Interviewer: The target is a bacterial transcriptional regulator: MASSEFSAQAIRIFKALSDPTRYQMVRMLLNCNELGCVEFEKAFELSKPAMSHHYRVLENAGLLSSRKEGAYVYFRLDKERLERFLPGFDQAHL

The starting antibody Fv, numbered sequentially along each chain, is: VH: EVQLVESGGGLVQPGGSLRLSCAASGFSIGDRAIHWVRQAPGKGLEWVASINPFVDVKYYADSVKGRFTISADTSKNTAYLQMNSLRAEDTAVYYCARDYYLSGTRFDYWGQGTLVTVSS VL: DIQMTQSPSSLSASVGDRVTITCRASQSIRSGLAWYQQKPGKAPKLLIYSASRLQSGVPSRFSGSRSGTDFTLTISSLQPEDFATYYCQQNYGDIRTFGQGTKVEIK

Predicted complex (target, then binder):
């Protein structure tokens, strides 16, 4: 991977994690396989549009992926990508 | 040292109830998911239920939904499996296991199991 | 539910043999698969997680691999302590499922 491409992806990840809500969302997902949007809405007491912003920022950073099951959306953290750009994050932050 | 110890197994009649305990040491159950896995005599492993207190979720196998309830008491560092409306097919050794997510999901520690026998 | 079809149900082998056990998932589980070893009267023991990663303290003769929804546990040179029952488990979903097990016996 070219140095400038790695730096651009790393910056996107740092920006995504610089928010307290998104930081905690990542900590929650480090401690499970996936979480539904309902679990995040309960944890943060935020509106659906506000939560959608956070999902989008994490997805754009490549940290979050989603799947749909009926009316519900479920999210997973790309733990390998997190480890590549932030080695030891899961050890330091759980 | 991480350790899990199951207790509460025994002989119970069909339709009866029993509560299993999984006492944890060496880690806080508030930080990890705890799972129950059972094994009928001479049979394979069957996943039963899980609780993840960190994210406040519970899951159940279809075979036990509505009859079994998983819970945790973080102050006692103990998870519980309340088993109601027991049937002969619930006869098994019941294990608890810790789920561990660092660098890959896995059951890294298991208890030694507690036997539940459902018989008239 | 994600179903795991494990084969064979049993096999006979000699010390030194290469042993291969397979599991097939009913849908994609990515690398969310672990292998466990169980000896009679004992709790299961973790061998492999994330399809191919060796658990700390497990001998290097154990290895795991993935091809799509097909997963393989290989014991490169069977030892006397390896006669046991082996289970795969998918842990991609929150509802977990085990294969039915493979008993490895002395020939």
């Amino acid at each position: 991977m070219a140095s400038s491409e790695f730096s651009a992806q790393a910056i996107r990840i740092f920006k995504a994690l610089s928010d307290p809500t998104r930081y905690q969302m990542v900590r929650m997902l480090l401690n499970c396989n996936e979480l539904g949007c309902v679990e995040f809405e309960k944890a943060f007491e935020l509106s659906k549009p506000a939560m959608s912003h956070h999902y989008r920022v994490l997805e754009n950073a490549g940290l979050l992926s989603s799947r749909k099951e009926g009316a519900y959306v479920y999210f997973r953290l790309d733990k390998e990508r997190l480890e590549r750009f932030l080695p030891g994050f899961d050890q330091a932050h759980l | 040292e991480v350790q899990l110890v199951e207790s509460g197994g025994g002989l119970v009649q069909p339709g009866g109830s029993l509560r299993l305990s999984c006492a944890a040491s060496g880690f806080s159950i508030g930080d990890r998911a705890i799972h129950w896995v059972r094994q009928a005599p001479g049979k394979g492993l069957e996943w039963v239920a899980s609780i993840n207190p960190f994210v406040d979720v519970k899951y159940y196998a279809d075979s036990v939904k509505g009859r079994f309830t998983i819970s945790a008491d973080t102050s006692k560092n103990t998870a519980y499996l309340q088993m109601n409306s027991l049937r002969a097919e619930d006869t098994a050794v019941y294990y608890c296991a810790r789920d561990y997510y660092l660098s890959g999901t896995r059951f890294d520690y298991w208890g030694q199991g507690t036997l539940v026998t459902v018989s008239s | 539910d994600i179903q795991m079809t494990q084969s064979p149900s049993s096999l006979s082998a000699s010390v030194g043999d290469r042993v291969t056990i397979t599991c097939r998932a009913s849908q994609s589980i990515r690398s969310g698969l672990a292998w466990y070893q169980q000896k009679p009267g004992k709790a299961p023991k973790l061998l492999i997680y994330s399809a191919s990663r060796l658990q700390s303290g497990v001998p290097s003769r154990f290895s795991g691999s993935r091809s799509g929804t097909d997963f393989t546990l290989t014991i490169s040179s069977l030892q006397p302590e390896d006669f046991a029952t082996y289970y795969c488990q998918q842990n991609y979903g929150d509802i977990r499922t085990f294969g039915q097990g493979t008993k490895v016996e002395i020939k």

Designer: All structures and binding outcomes here are computed, not measured.

Interviewer: What does L:D94N, in the light chain's CDR-L3, do?

Designer: L:Asp94 sits close to Glu34 of the target (whose residues carry no prefix), and both are negative. With the substitution, predicted binding is greatly improved. L:Asn94 hydrogen-bonds to the backbone of Glu34, and the backbone of L:Gly93 gains a bond to Asn33. The amide probably removes the repulsion while supplying a donor of much the same size. This mutant becomes the running best.

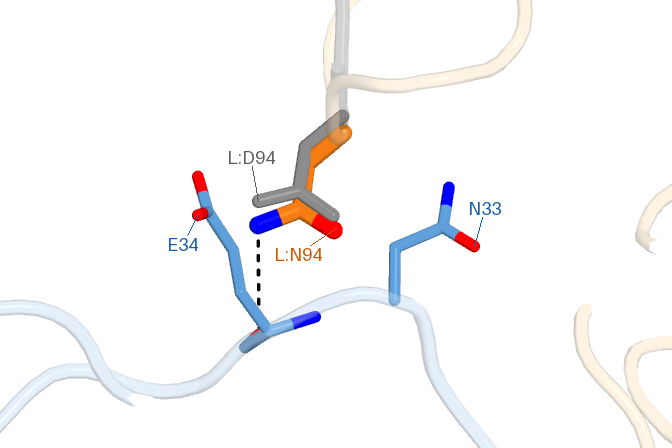
L:D94N beside Asn33 and Glu34, with the old side chain gray, the new one orange and the target's residues blue. Dashes in these pictures mark polar contacts in a single prediction; the discussion ignores those that don't recur across predictions.

Interviewer: How about H:V55Y/V57E, in the heavy chain's CDR-H2?

Designer: H:Val55 rests against Met28 and Leu35, and H:Val57 against Glu39. The pair ranks far worse, and no reliable bound arrangement emerges. Tyrosine may be too bulky, and glutamate may repel Glu39, but this mutant cannot separate the two effects.

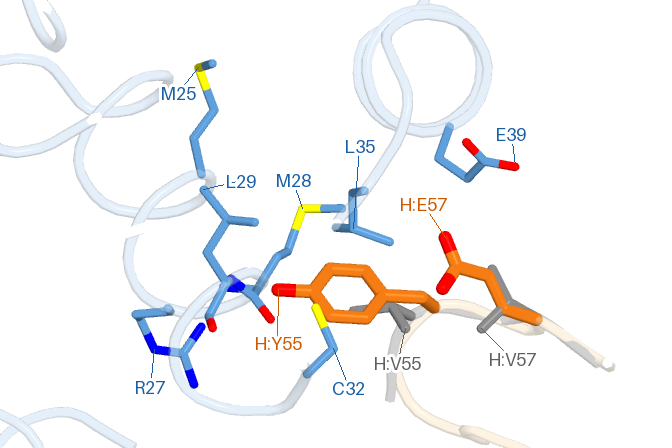
H:V55Y/V57E laid onto the earlier design's pose, near Met28, Leu35 and Glu39.

Interviewer: And H:F54L/L102F?

Designer: H:Phe54, in CDR-H2, lies against Arg27, Met28 and Asn31, while H:Leu102, in CDR-H3, meets Leu30, Asp90 and Leu94. This mutant underperforms in silico. H:Leu54 keeps only Asn31, H:Phe102 misses Leu94, and H:Val57 comes away from Glu39. Both new residues are hydrophobic, so the trouble is probably shape, though either could be responsible.

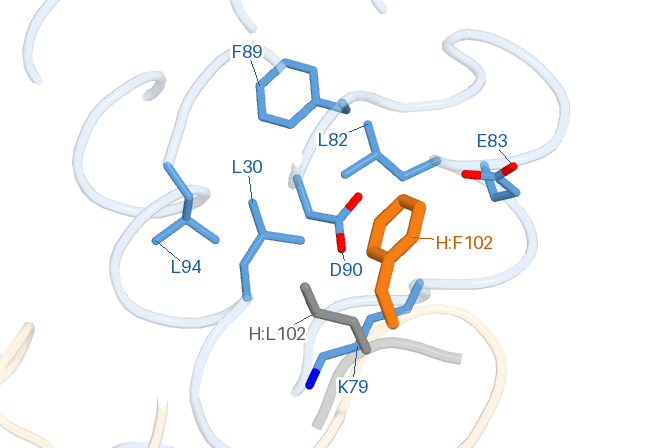
H:L102F among target residues including Leu30, Asp90 and Leu94.

Interviewer: What happens with H:Y101R in CDR-H3?

Designer: H:Tyr101 lies along Asn31, Cys32 and Asn33, with a backbone hydrogen bond to Lys79. Predicted binding is reduced. H:Arg101 retains only Asn31. The backbone of H:Ser103 picks up a bond to Asp90, but H:Phe54 loses Met28 and H:Leu102 loses Leu30. A flexible, charged chain seems a poor replacement for a flat ring here.

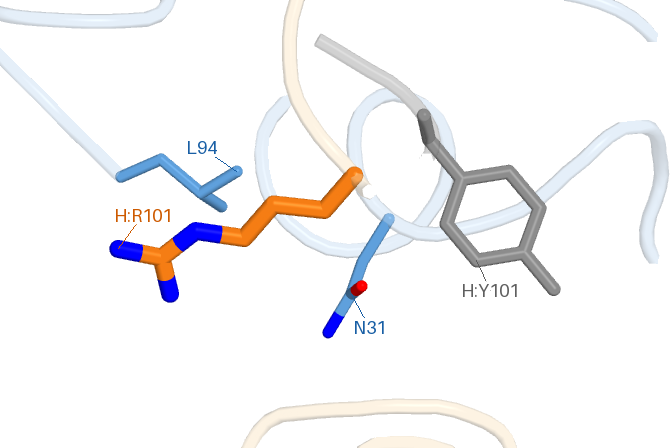
H:Y101R near Asn31 and Leu94, with the old binder laid onto the new pose.

Interviewer: What about H:L102R with L:G93N?

Designer: H:Leu102 nestles against Leu30, Asp90 and Leu94, and L:Gly93 bonds to Asn33 through its backbone. The mutant ranks far worse, with no trustworthy placement on the target. Arginine would bring charge between the target's leucines, and asparagine may not fit where glycine does, but the cause remains open.

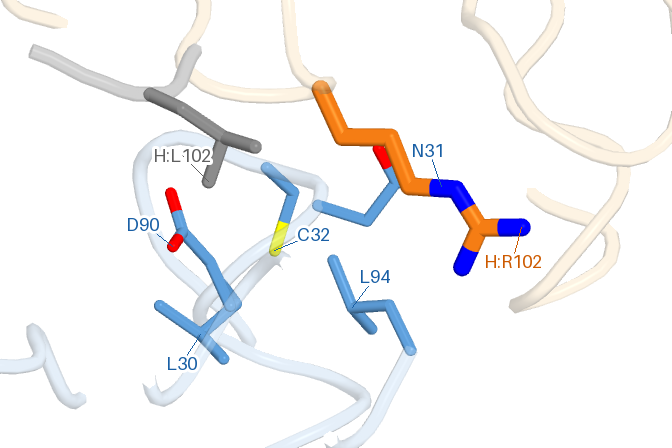
H:L102R laid onto the earlier design's pose, near Leu30, Asp90 and Leu94.

Interviewer: How does H:V55F fare on its own?

Designer: It replaces the valine that touches Met28 and Leu35, and predicted binding is sharply reduced. The ring leaves Leu35 and lies against Gln24, Arg27 and Met28. H:Phe54 loses Met28 and Asn31, and H:Val57 loses Glu39. New contacts elsewhere, such as H:Leu102 with Lys79, do not compensate. A ring here appears to displace its neighbours, which would also fit the earlier tyrosine mutant.

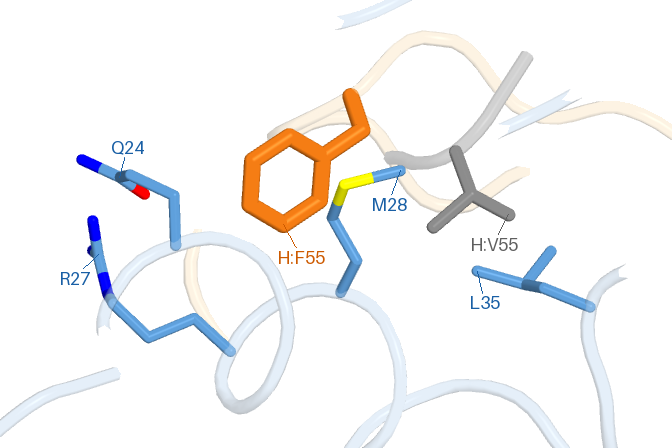
H:V55F with Gln24, Arg27, Met28 and Leu35.

Interviewer: What does L:N91G do in CDR-L3?

Designer: L:Asn91 hydrogen-bonds to Asn33 through its backbone. The glycine mutant ranks worse. That bond survives, but Asn33 trades its bond with H:Thr105 for one with the backbone of H:Gly104, and L:Arg30 ends up near the similarly charged Arg76. The asparagine side chain may help hold the surrounding loops in place.

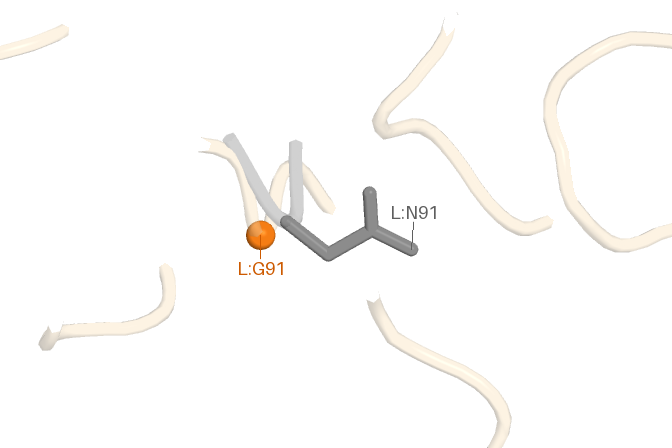
L:N91G, with no target residue close enough to be drawn.

Interviewer: And H:V57Y?

Designer: H:Val57 leans on Glu39. With tyrosine there, the design underperforms in silico. The ring contacts Leu35 instead, which suggests that a compact side chain suits the space beside Glu39 better.

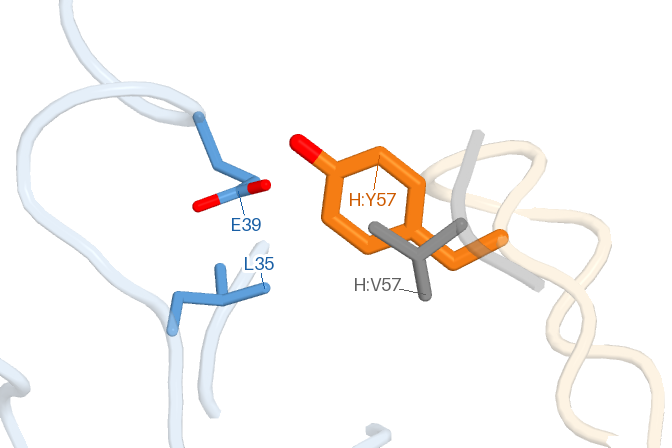
H:V57Y with Leu35 and Glu39.

Interviewer: What about H:F54G?

Designer: This removes the ring that covers Arg27, Met28 and Asn31. Predicted binding is reduced. Glycine makes no lasting contact with the target, so the loss probably reflects the broad surface that phenylalanine lays against this helix.

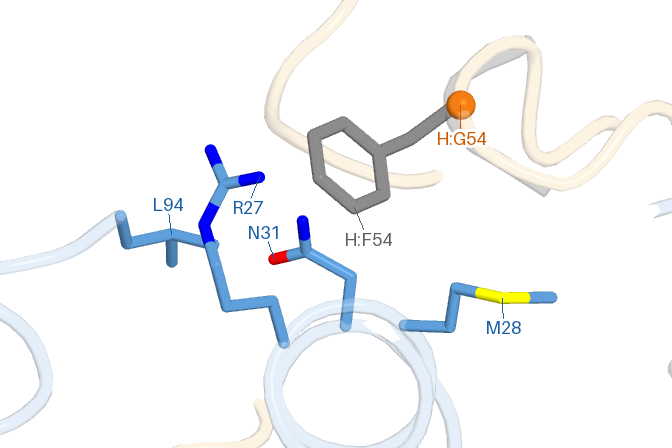
H:F54G with Arg27, Met28, Asn31 and Leu94.

Interviewer: What comes of L:N91Y?

Designer: This is again the asparagine whose backbone bonds to Asn33. The mutant ranks far worse, and the prediction settles on no dependable complex. Tyrosine may crowd the space around Asn33. Together with the glycine result, that suggests the position needs a side chain of moderate size.

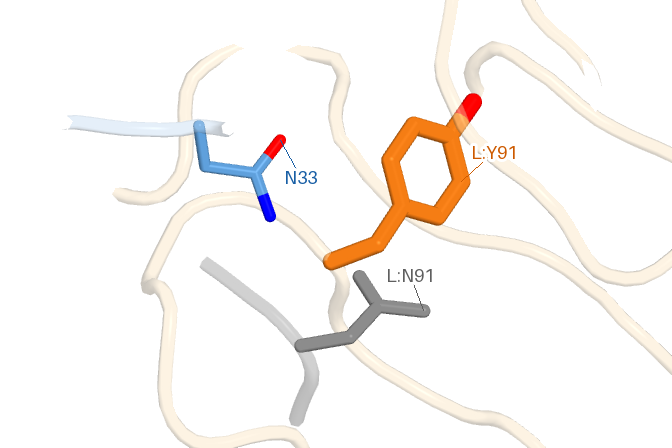
L:N91Y beside Asn33.

Interviewer: How does H:G30S/S103R do?

Designer: Neither H:Gly30 in CDR-H1 nor H:Ser103 in CDR-H3 has a consistent contact with the target. The pair outperforms the running best in silico. H:Ser30 still makes no steady contact, H:Arg103 just grazes Asp90, and H:Leu102 exchanges Leu30 for Gln91. Attraction to Asp90 or a steadier CDR-H1 could help, but the contacts explain little and neither substitution can take the credit alone. Both are carried forward.

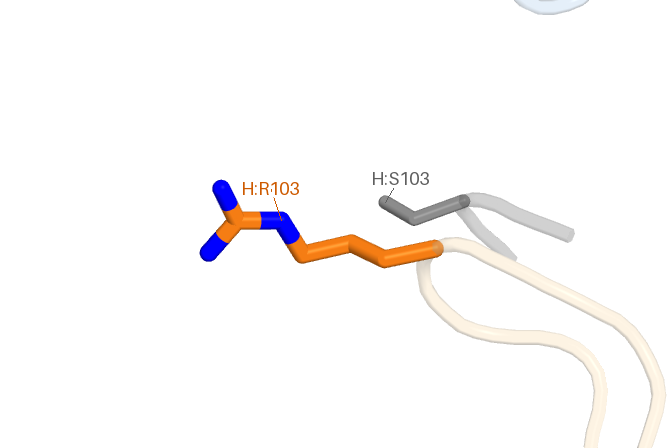
H:S103R, with no target residue close enough to be drawn.

Interviewer: What about H:D56T in CDR-H2?

Designer: H:Asp56 forms a salt bridge with Lys42. Predicted binding is essentially unchanged. Threonine gives up that contact and H:Leu102 loses Gln91, while H:Arg103 forms a salt bridge with Asp90 and H:Tyr101 reaches Asn33. Either the Lys42 bridge is worth little or the gains offset it. The running best keeps aspartate.

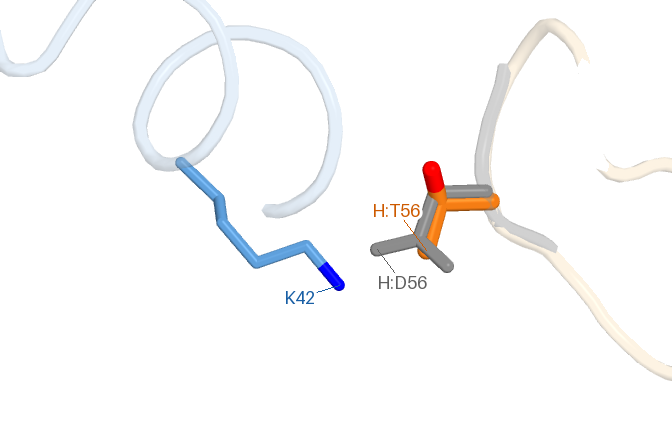
H:D56T beside Lys42.

Interviewer: And H:Y101F?

Designer: In the running best, H:Tyr101 rests on Asn31 and Cys32. The mutant ranks about the same. Phenylalanine keeps those contacts and adds Asn33, while H:Leu102 loses Gln91. Given the arginine result, the ring seems to matter and the hydroxyl much less. Tyrosine stays.

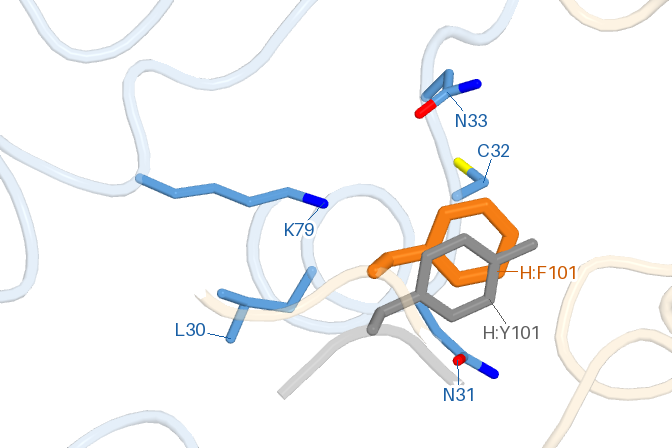
H:Y101F among target residues including Asn31, Cys32 and Asn33.

Interviewer: What does L:R96Q do?

Designer: L:Arg96, in CDR-L3, only brushes Asn33. The mutant underperforms in silico. Glutamine touches Asn33 just as lightly, and H:Tyr101 gains contact there, but L:Tyr92 loses its backbone bond to Asn33 and H:Leu102 loses Gln91. The arginine may act indirectly, by supporting the shape of its loop.

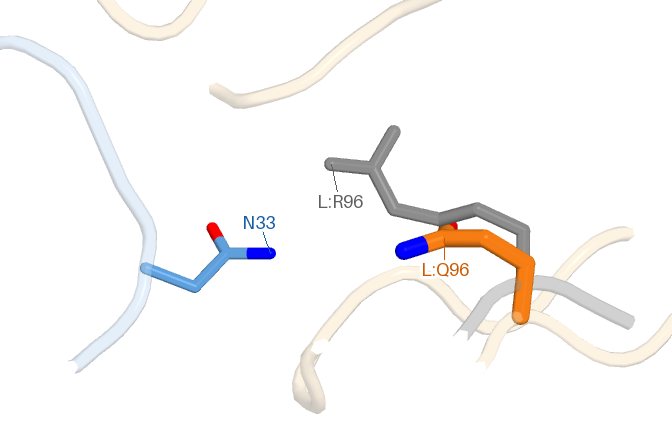
L:R96Q beside Asn33.

Interviewer: How about H:T105P in CDR-H3?

Designer: H:Thr105 hydrogen-bonds to Asn33. Predicted binding is improved. Proline gives up that bond and makes only glancing contact with Asn33, so the contacts do not account for the gain. Its ring restricts the backbone and may hold CDR-H3 in a suitable shape. This mutant is the new running best.

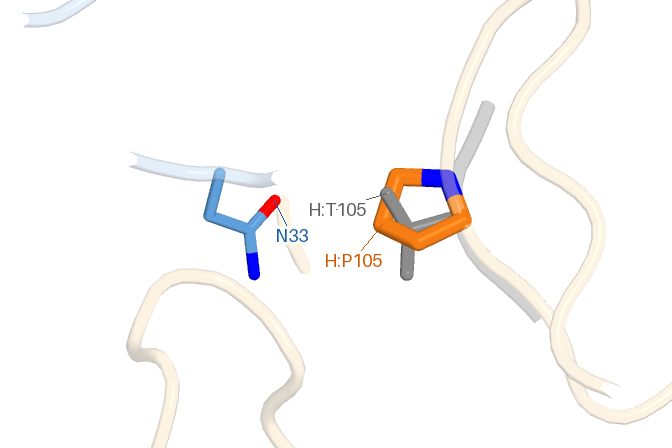
H:T105P beside Asn33.

Interviewer: What happens with H:Y101R/P105A?

Designer: H:Tyr101 covers Asn31 and Cys32, and H:Pro105 skims Asn33. The pair ranks worse. This time H:Arg101 keeps the tyrosine's contacts and hydrogen-bonds to Asn33 and the backbones of Leu30 and Cys32, but it lies near the positive Lys79. H:Ala105 has no stable contact. Repulsion, the missing aromatic ring or a looser loop could outweigh the new bonds. Arginine also did worse alone, though proline's loss may contribute here.

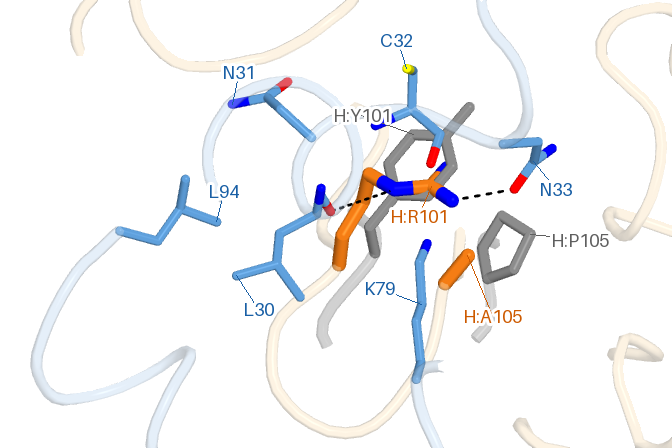
H:Y101R/P105A among target residues including Leu30, Asn31, Cys32, Asn33 and Lys79.

Interviewer: And H:P105Y with L:N94F?

Designer: H:Pro105 sits at the edge of Asn33, and L:Asn94 bonds to the backbone of Glu34. Predicted binding is greatly reduced, and no convincing bound position is found. Phenylalanine cannot make asparagine's side-chain hydrogen bond, and either ring might crowd the target's loop, so the blame cannot be assigned.

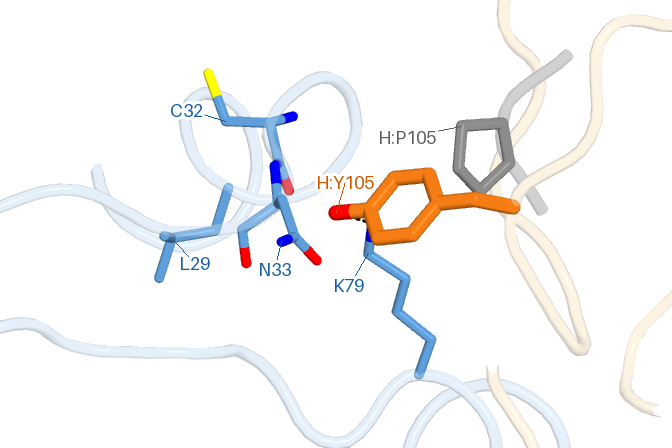
H:P105Y laid out near Leu29, Cys32, Asn33 and Lys79.

Interviewer: Which design is best overall?

Designer: The one carrying L:D94N and H:G30S/S103R/T105P. It ranks far better than the start in silico, and its interface is predicted with confidence. Its sequence is: VH: EVQLVESGGGLVQPGGSLRLSCAASGFSISDRAIHWVRQAPGKGLEWVASINPFVDVKYYADSVKGRFTISADTSKNTAYLQMNSLRAEDTAVYYCARDYYLRGPRFDYWGQGTLVTVSS VL: DIQMTQSPSSLSASVGDRVTITCRASQSIRSGLAWYQQKPGKAPKLLIYSASRLQSGVPSRFSGSRSGTDFTLTISSLQPEDFATYYCQQNYGNIRTFGQGTKVEIK

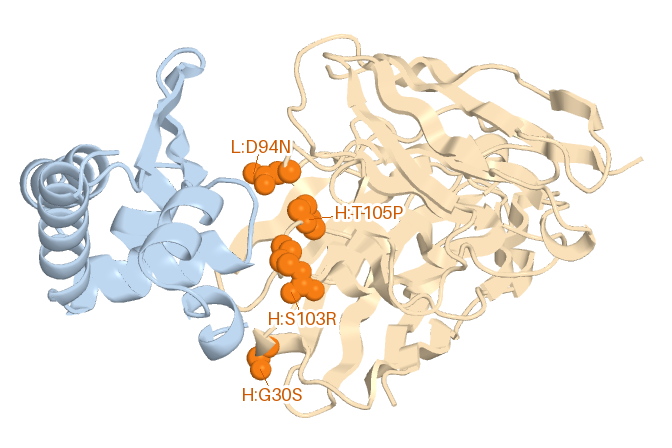
The whole final complex, with the target pale blue, the binder pale orange and the side chains that differ from the start as orange spheres.

Interviewer: So what does this target want from a binder?

Designer: The predictions favor a close fit around the stretch from Arg27 to Leu35. The backbones of L:Asn91, L:Tyr92 and L:Gly93 hydrogen-bond to Asn33, and L:Tyr92 also holds Arg76. Asn31 bonds with H:Asn52 and the backbone of H:Asp31. Beside Glu34, a neutral amide at L:94 is strongly preferred to an acid.

Aromatic rings are favored at H:54, over Arg27, Met28 and Asn31, and at H:101, over Asn31 and Cys32, where tyrosine and phenylalanine do about equally well. Compact valines suit H:55, against Met28 and Leu35, and H:57, against Glu39. Leucine at H:102 meets Asp90, Gln91 and Leu94, although its replacements appear only in paired substitutions.

The predictions also favor residues that may shape the loops, namely H:Pro105, L:Asn91 and L:Arg96, along with H:Ser30 and H:Arg103 as a pair. The salt bridge to Lys42 looks dispensable. They disfavor negative charge at L:94, arginine at H:101, glycine at H:54 or L:91, and large rings at H:55, H:57 or L:91.